# A minibinder against an FTP domain-containing protein

The target was an FTP domain-containing protein from Bacteroidota, and the sequence used may be a single domain of it.

Target sequence: MRYFILLFILVLNFKSFGQEIGSIKDGDHIIELHQFENQFSWFYSDINSNTVSNLKSFQFPNIEKVYGIIISGFEREKNHKTYVLTNQDTIVKFEFSRVNGEVQLKVKHNNLLDNTIGSTPALNKKQIQELFGDSIPY

The site lay mainly on a face of beta strands, where hydrophobic side chains mixed with lysines and asparagines, with loops at the edge. The starting design, an 89-residue minibinder, laid its second helix across this face and its fourth strand alongside.

Starting sequence: MDEIIKKKFPEDKKVNLKFELEIKNNKLKLKIKDKKYKPVEIKVEGISKSSLKEVEKKIKKVQKDYLEKKIDFLEAQWEIQEFLYKLQQ

In silico complex, binder last:
């Protein structure tokens, strides 16, 4: 009994090197936020990709800064965008637009090493709060 | 049958954002420079010399927008890269 429980726990942990902070699903598109040590990984289904099963990702060290940028963006009246250099080789763009009276976010990911640009589907504030879950201090 | 195109878009008195363009064998290299920032090099395949006029037009537009402070360096870099990516094929 105890050995089966330990083995099951080990198999689960072996398949995951990070802890999932939150996830959201928009149709077939998945967005997941994971933490491993002091690094945060944003996994997403690229809306322009035919291979939604292969998630793209970018990493960042400061979850509070990213959450702050996103939440403050939802509070602005006009369409706007914010560019963040998350490391030497990654620019992330937070695009905010008002559609039918609601603010929506698209997160675009520019990998400077391979010249690819990916995009999340449009996200609302509730989905962002669900994604970040309890990881954000009050 | 490899023709090499090299062009520089030098600073005029009011523009600090510089570009160094090379097209060789359907491969484009573009270096983006401003004294305030680390230079950036973009390499894109699948861009032919027939696209040169469009690339030059985009570079000049980005230089103008940067001078007019409509965009910053990261946005200028993004705008150029997104444009070049759409030209691939």
């Amino acid at each position: 009994m105890r050995y089966f429980i330990l083995l099951f726990i080990l198999v689960l942990n072996f398949k995951s090197f990070g802890q999932e902070i939150g996830s959201i699903k928009d149709g077939d598109h998945i967005i997941e936020l994971h933490q491993f040590e002091n690094q945060f990984s944003w996994f997403y289904s690229d809306i322009n990709s035919n291979t939604v099963s292969n998630l793209k990702s970018f990493q960042f060290p400061n979850i509070e800064k990213v959450y702050g940028i996103i939440i403050s963006g939802f509070e602005r009246e006009k369409n706007h965008k914010t560019y963040v250099l998350t490391n030497q080789d990654t620019i992330v763009k937070f695009e905010f637009s008002r559609v039918n009276g609601e603010v929506q976010l698209k997160v675009k990911h520019n990998n400077l090493l391979d010249n690819t640009i990916g995009s999340t589907p449009a996200l609302n504030k509730k989905q962002i709060q669900e994604l970040f879950g309890d990881s954000i201090p009050y | 049958m490899d023709e090499i195109i090299k062009k520089k878009f030098p600073e005029d008195k009011k523009v600090n954002l510089k570009f160094e363009l090379e097209i060789k064998n359907n491969k484009l290299k573009l270096k983006i420079k401003d004294k305030k920032y680390k230079p950036v090099e973009i390499k894109v395949e699948g861009i032919s010399k027939s696209s040169l006029k469009e690339v030059e037009k985009k570079i000049k537009k980005v230089q103008k927008d940067y001078l007019e402070k409509k965009i910053d360096f990261l946005e200028a870099q993004w705008e150029i890269q997104e444009f070049l990516y759409k030209l691939q094929q």

All structures and effects on binding described here were computed, and none was measured. Each round made one or more changes to the running best, initially the starting design.

## Helix 2 across the strand face

Round 1 changed the binder's glutamate 75 to lysine. The glutamate had formed a salt bridge with target Lys81 and rested against Tyr83. Predicted binding showed a large loss relative to the running best. The variant could not be placed reliably on the target, probably because the change set one positive charge against another.

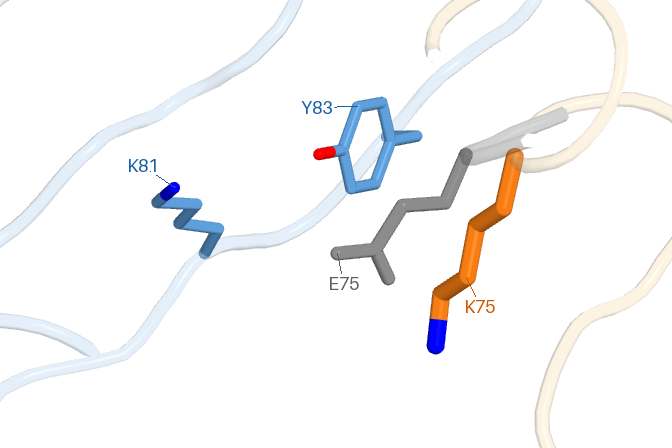
Glutamate 75 to lysine beside Lys81 and Tyr83, with the old side chain gray, the new one orange and the target's residues blue. Dashes in these pictures mark polar contacts in a single prediction; a bond that most other predictions lack is treated as absent in the text.

Round 2 changed leucine 74 to isoleucine, glutamate 75 to tyrosine and glutamine 81 to aspartate. The leucine had lain against target Tyr83, Leu85 and Ile91, the glutamate had paired with Lys81, and the glutamine had hydrogen-bonded to Asn110. With these changes, predicted affinity fell steeply. No dependable arrangement emerged, and the loss could not be assigned to any one change.

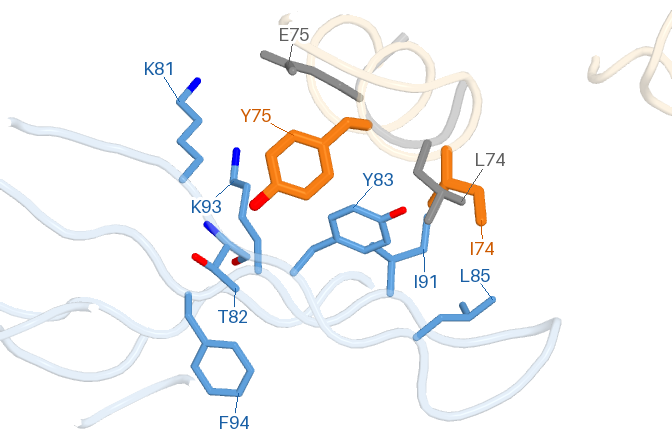
Leucine 74 to isoleucine and glutamate 75 to tyrosine, near target Lys81, Tyr83, Leu85 and Ile91.

Round 3 changed tryptophan 78 to tyrosine, glutamine 81 to histidine and glutamate 82 to asparagine. The tryptophan had covered a broad patch including target Tyr83, Ile91, Lys93, Lys108, Asn110 and Ile117. The glutamine had bonded to Asn110, and the glutamate had touched Ile117. The binder bearing these changes was predicted to stick far better and became the running best.

Tyr78 covered less, keeping target Tyr83, Ile91, Lys93 and Asn110. His81 hydrogen-bonded to Asn110 and Asn115 and met Leu112 and Ile117, while Asn82 also bonded to Asn110. Elsewhere, binder Ile42 reached Leu112, and binder Gln88 bonded to Asn115 as Lys43 lost its backbone bond there. A better polar match to the target's asparagines may explain the gain, though no change was tested alone.

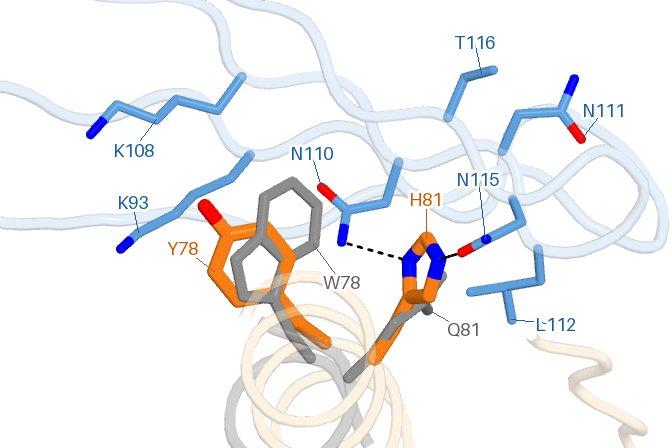
Tryptophan 78 to tyrosine and glutamine 81 to histidine, near target Lys93, Asn110, Leu112 and Asn115.

## Helix 1 and the hydrophobic patch

Round 4 changed lysine 58 to glutamate in helix 1, where the lysine had made no lasting contact with the target. The binder was expected to bind about as tightly, and the change was not kept. The glutamate also stayed clear of the target, which probably explained the indifference. The salt bridge from binder Glu75 to target Lys81 dropped out of this model without evident cost.

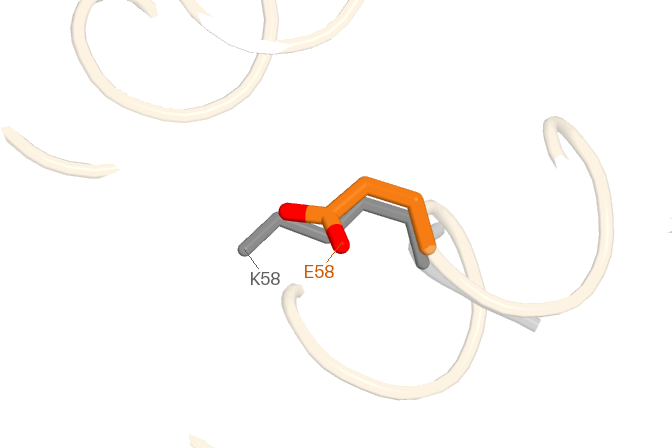
Lysine 58 to glutamate, with no target residue near enough to draw.

Round 5 changed leucine 74 to glycine, at the position that had met target Tyr83, Leu85 and Ile91. By the model's reckoning, the variant was a far weaker binder than the running best. The glycine only grazed Val84, Thr86 and Ile91, and the binder moved, losing the contacts from its Ile42 and Glu75. Removing the side chain probably left the hydrophobic patch uncovered, and glycine may also have loosened the helix.

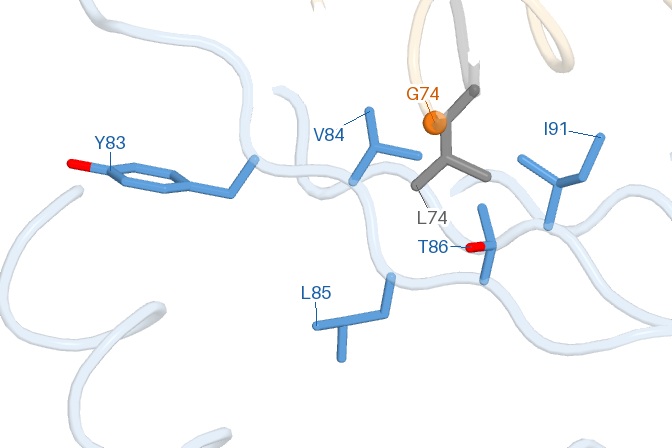
Leucine 74 to glycine, near target Tyr83, Val84, Leu85, Thr86 and Ile91.

## The middle of helix 2

Round 6 changed histidine 81 to arginine. The histidine had bonded to target Asn110 and Asn115 while touching Leu112 and Ile117. For predicted binding, the result was a large loss against the running best. The model found no convincing complex, perhaps because a long, charged side chain could not fit where the compact ring had sat.

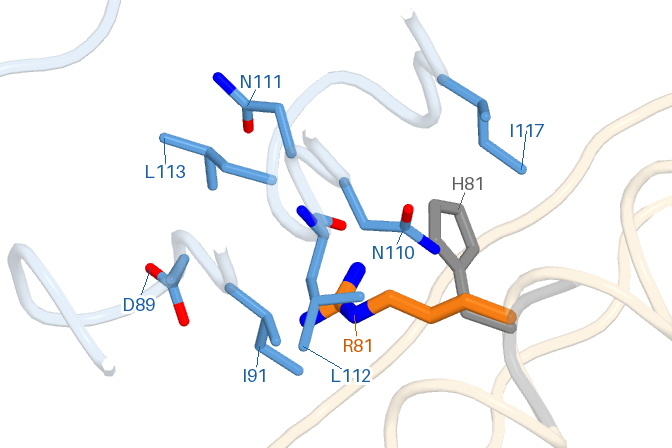
Histidine 81 to arginine, laid onto the earlier design's pose near target Asn110, Leu112 and Ile117.

Round 7 changed tyrosine 78 to asparagine. The tyrosine had lain against target Tyr83, Ile91, Lys93 and Asn110. With asparagine, computed affinity dropped sharply. The binder's position became uncertain, suggesting that a small polar amide could not replace a broad ring on this surface.

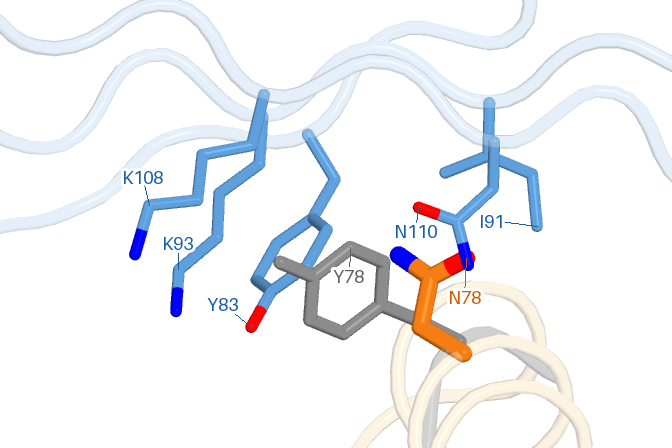
Tyrosine 78 to asparagine, laid onto the earlier design's pose near target Tyr83, Ile91, Lys93 and Asn110.

Round 8 changed the same tyrosine 78 to histidine, again opposite target Tyr83 and Ile91. This binder was predicted to stick far worse than the running best. It too lacked a reliable placement. Histidine is aromatic, but it was probably too small and polar for a patch that had accommodated both tyrosine and tryptophan.

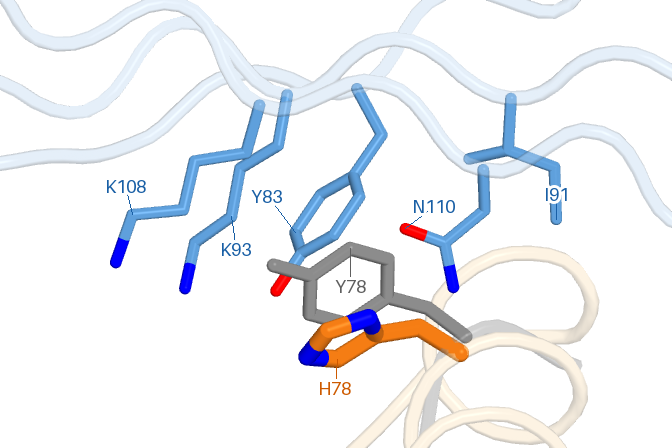
Tyrosine 78 to histidine, laid onto the earlier design's pose near target Tyr83, Ile91, Lys93 and Asn110.

## The rim of the site

Round 9 changed lysine 38 to serine in a binder loop, where the lysine had only brushed target Gln88. The binder was expected to bind about as tightly as before, and the change was not carried forward. Serine brushed Gln88 too, so this glancing contact probably contributed little.

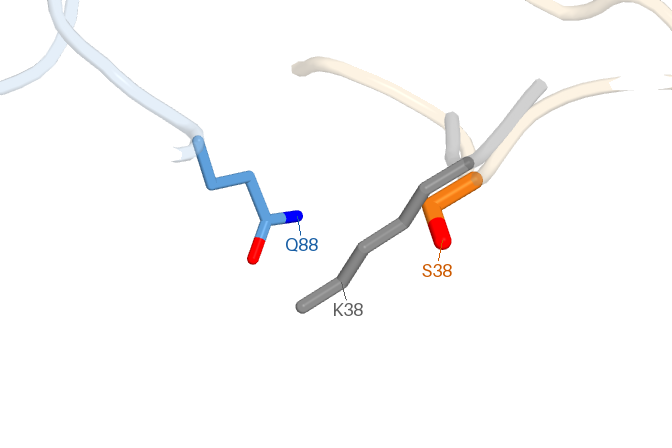
Lysine 38 to serine, beside target Gln88.

Round 10 changed the binder's tyrosine 85 to isoleucine. The tyrosine had rested on target Asn115 and Ile117. The model rated the variant a stronger binder, and it became the running best.

Isoleucine kept both neighbors. Binder Lys43 regained its backbone hydrogen bond to Asn115, and Glu79 gained a bond to target Tyr83. Meanwhile, His81 left Ile117 and binder Gln88 released Asn115. The smaller side chain may have let strand 4 settle against the target.

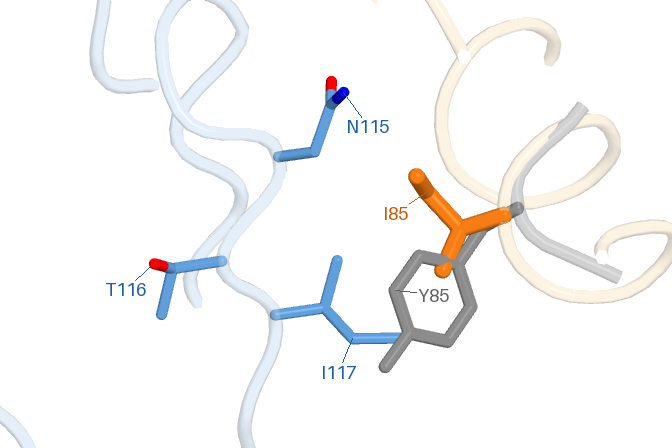
Tyrosine 85 to isoleucine, near target Asn115, Thr116 and Ile117.

## Helix 2 and the neighboring strand

Round 11 changed glutamate 75 to tyrosine, this time alone, at the position facing target Lys81 and Tyr83. Predicted binding suffered a large loss relative to the running best. No trustworthy complex was modelled. A bulky neutral ring apparently could not stand in for an acid beside the lysine, so this change might have sufficed to cause the loss in round 2.

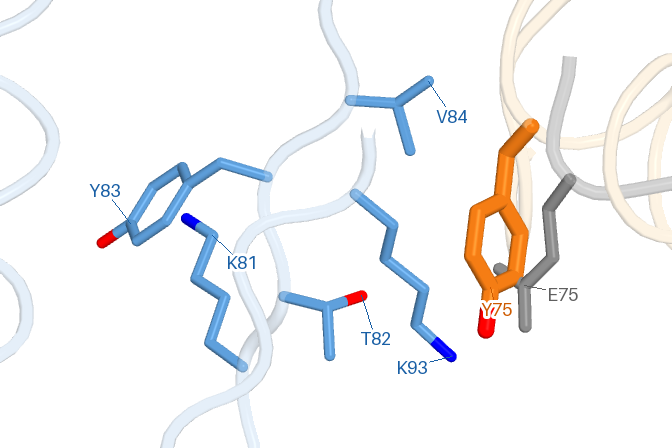
Glutamate 75 to tyrosine, near target Lys81, Tyr83 and Lys93.

Round 12 changed leucine 74 to isoleucine, tyrosine 78 to tryptophan and isoleucine 85 to threonine. The leucine had touched target Tyr83, Val84, Leu85 and Ile91, the tyrosine had covered the adjoining patch, and the isoleucine had met Asn115 and Ile117. With these changes, modelled affinity fell a long way. The variant had no well-defined placement, so contacts offered no explanation. Tryptophan had been accommodated in the starting design, but among different neighbors.

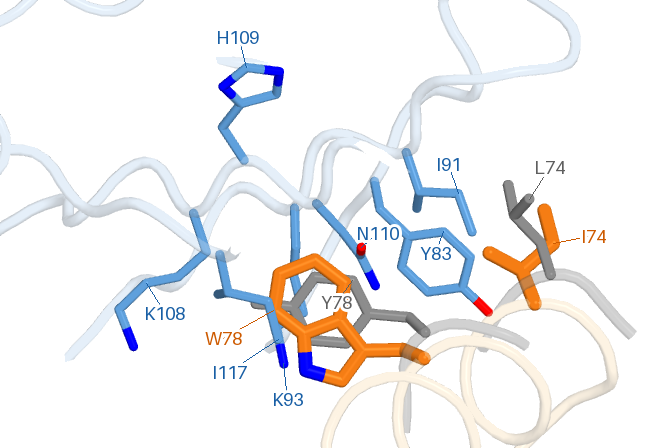
Tyrosine 78 to tryptophan and leucine 74 to isoleucine, near target Tyr83, Ile91, Lys93 and Asn110.

Round 13 changed valine 40 to leucine in strand 4, along with glutamine 77 to alanine and glutamate 79 to isoleucine in helix 2. The valine had only just reached target Leu112, the glutamine had lain against Ile91, and the glutamate had bonded to Tyr83. The binder bearing these changes was predicted to stick better and became the running best.

Leu40 lay against both target Leu85 and Leu112, whereas Ala77 merely skimmed Ile91 and Ile79 made no persistent contact. Binder Leu74 also lost Ile91, and Ile85 lost Ile117. Added hydrophobic contact at position 40 was a plausible source of the gain, but it was not isolated.

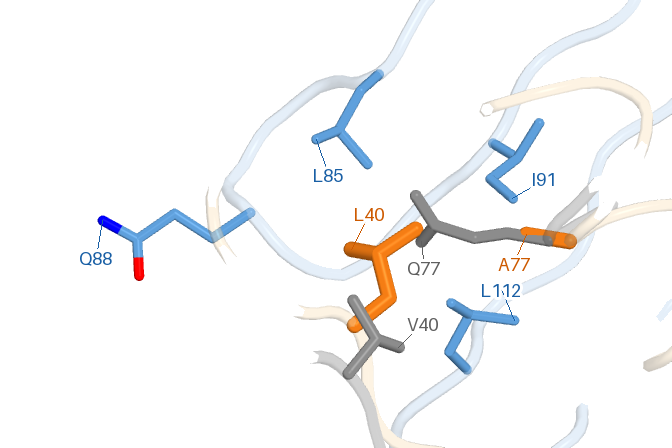
Valine 40 to leucine and glutamine 77 to alanine, near target Leu85, Gln88, Ile91 and Leu112.

Round 14 changed leucine 40 to valine, histidine 81 to glutamine and isoleucine 85 to tyrosine, all starting residues. The leucine had spanned target Leu85 and Leu112, the histidine had bonded to Asn110 and Asn115, and the isoleucine had touched Asn115. The binder was expected to bind much less tightly.

Val40 kept only Leu112. Gln81 preserved both hydrogen bonds and added one to the backbone of target Asn111, while Tyr85 spread over Asn115, Thr116 and Ile117. Binder Val44 and Gln88 reached Asn115, but the Lys43 backbone bond disappeared. The added contacts evidently did not compensate, although the individual changes could not be separated.

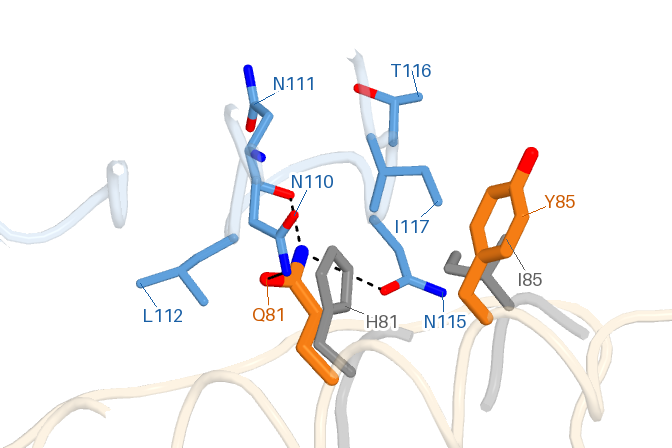
Histidine 81 to glutamine and isoleucine 85 to tyrosine, near target Asn110, Asn111, Asn115 and Ile117.

Round 15 changed leucine 40 to alanine, glutamate 75 to leucine and isoleucine 85 to methionine. The leucine had met target Leu85 and Leu112, the glutamate had bonded to Lys81 and Tyr83, and the isoleucine had touched Asn115. In the model's estimate, this was a far weaker binder than the running best. Its location on the target was unresolved. Losing the acid fitted the earlier results at position 75, though either other change could have contributed.

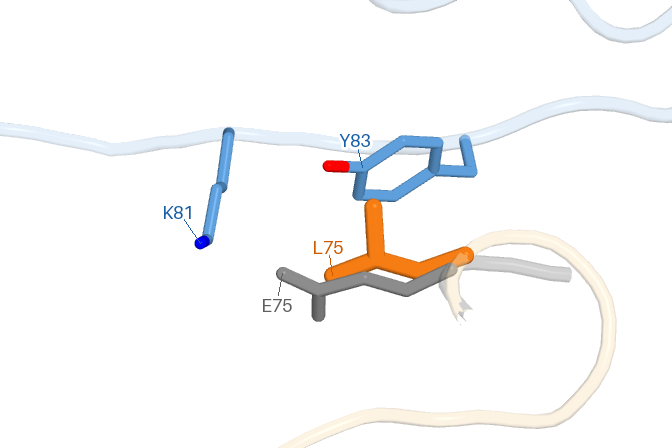
Glutamate 75 to leucine, laid onto the earlier design's pose beside target Lys81 and Tyr83.

Round 16 changed leucine 40 to lysine, leucine 74 to phenylalanine and glutamate 75 to aspartate. Leu40 had touched target Leu85 and Leu112, Leu74 had covered Tyr83, Val84 and Leu85, and Glu75 had engaged Lys81 and Tyr83. The predicted result for binding was a large loss against the running best.

Asp75 kept the glutamate's interactions. Lys40 still touched Leu112 but gave up Leu85, bonding instead to the backbone of target Asn87 and Thr90. Phe74 lost Val84, and binder Ile42 lost Leu112. Poorer hydrophobic contact was a possible cause, with no single change identifiable as responsible.

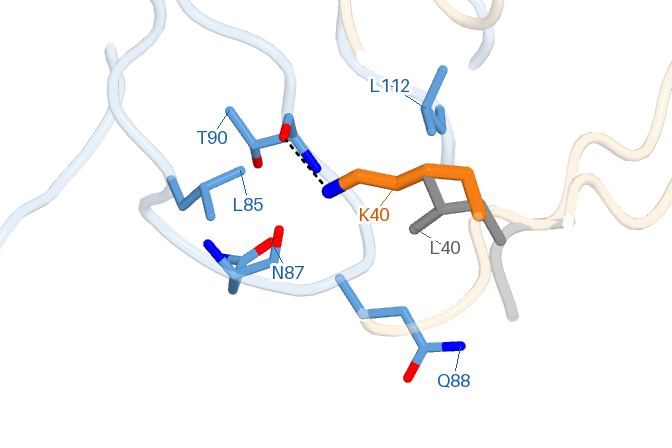
Leucine 40 to lysine, near target Leu85, Asn87, Thr90 and Leu112.

## The interface as a whole

The best design came from round 13 and carried the changes of rounds 3, 10 and 13. Its interface was modelled with confidence, and it was predicted to bind far better than the start.

Final sequence: MDEIIKKKFPEDKKVNLKFELEIKNNKLKLKIKDKKYKPLEIKVEGISKSSLKEVEKKIKKVQKDYLEKKIDFLEAAYIIHNFLIKLQQ

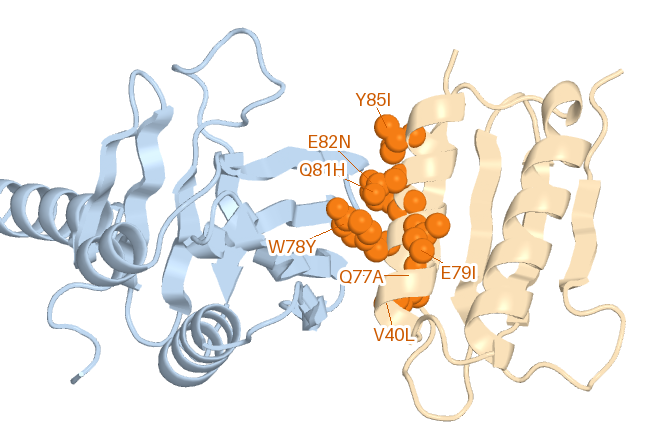
The final complex, with the target pale blue, the binder pale orange and the side chains that differ from the start as orange spheres.

On helix 2, the predictions favored leucine at binder position 74 over target Tyr83, Val84 and Leu85, glutamate at 75 beside Lys81, and a large aromatic at 78 across Tyr83 and Ile91, with tyrosine in the best design. Further along, they favored neutral hydrogen-bonding partners for target Asn110 and Asn115, supplied by His81 and Asn82, and isoleucine over tyrosine at 85. On strand 4, the favored design used Leu40 and Ile42 to cover target Leu112, with Leu40 also reaching Leu85 and the Lys43 backbone bonding to Asn115. The support for Leu40 and Asn82 came only from combined changes.

Positions 38 and 58 tolerated the substitutions tried. The predictions argued against glycine at 74, lysine or tyrosine at 75, small polar side chains at 78 and arginine at 81.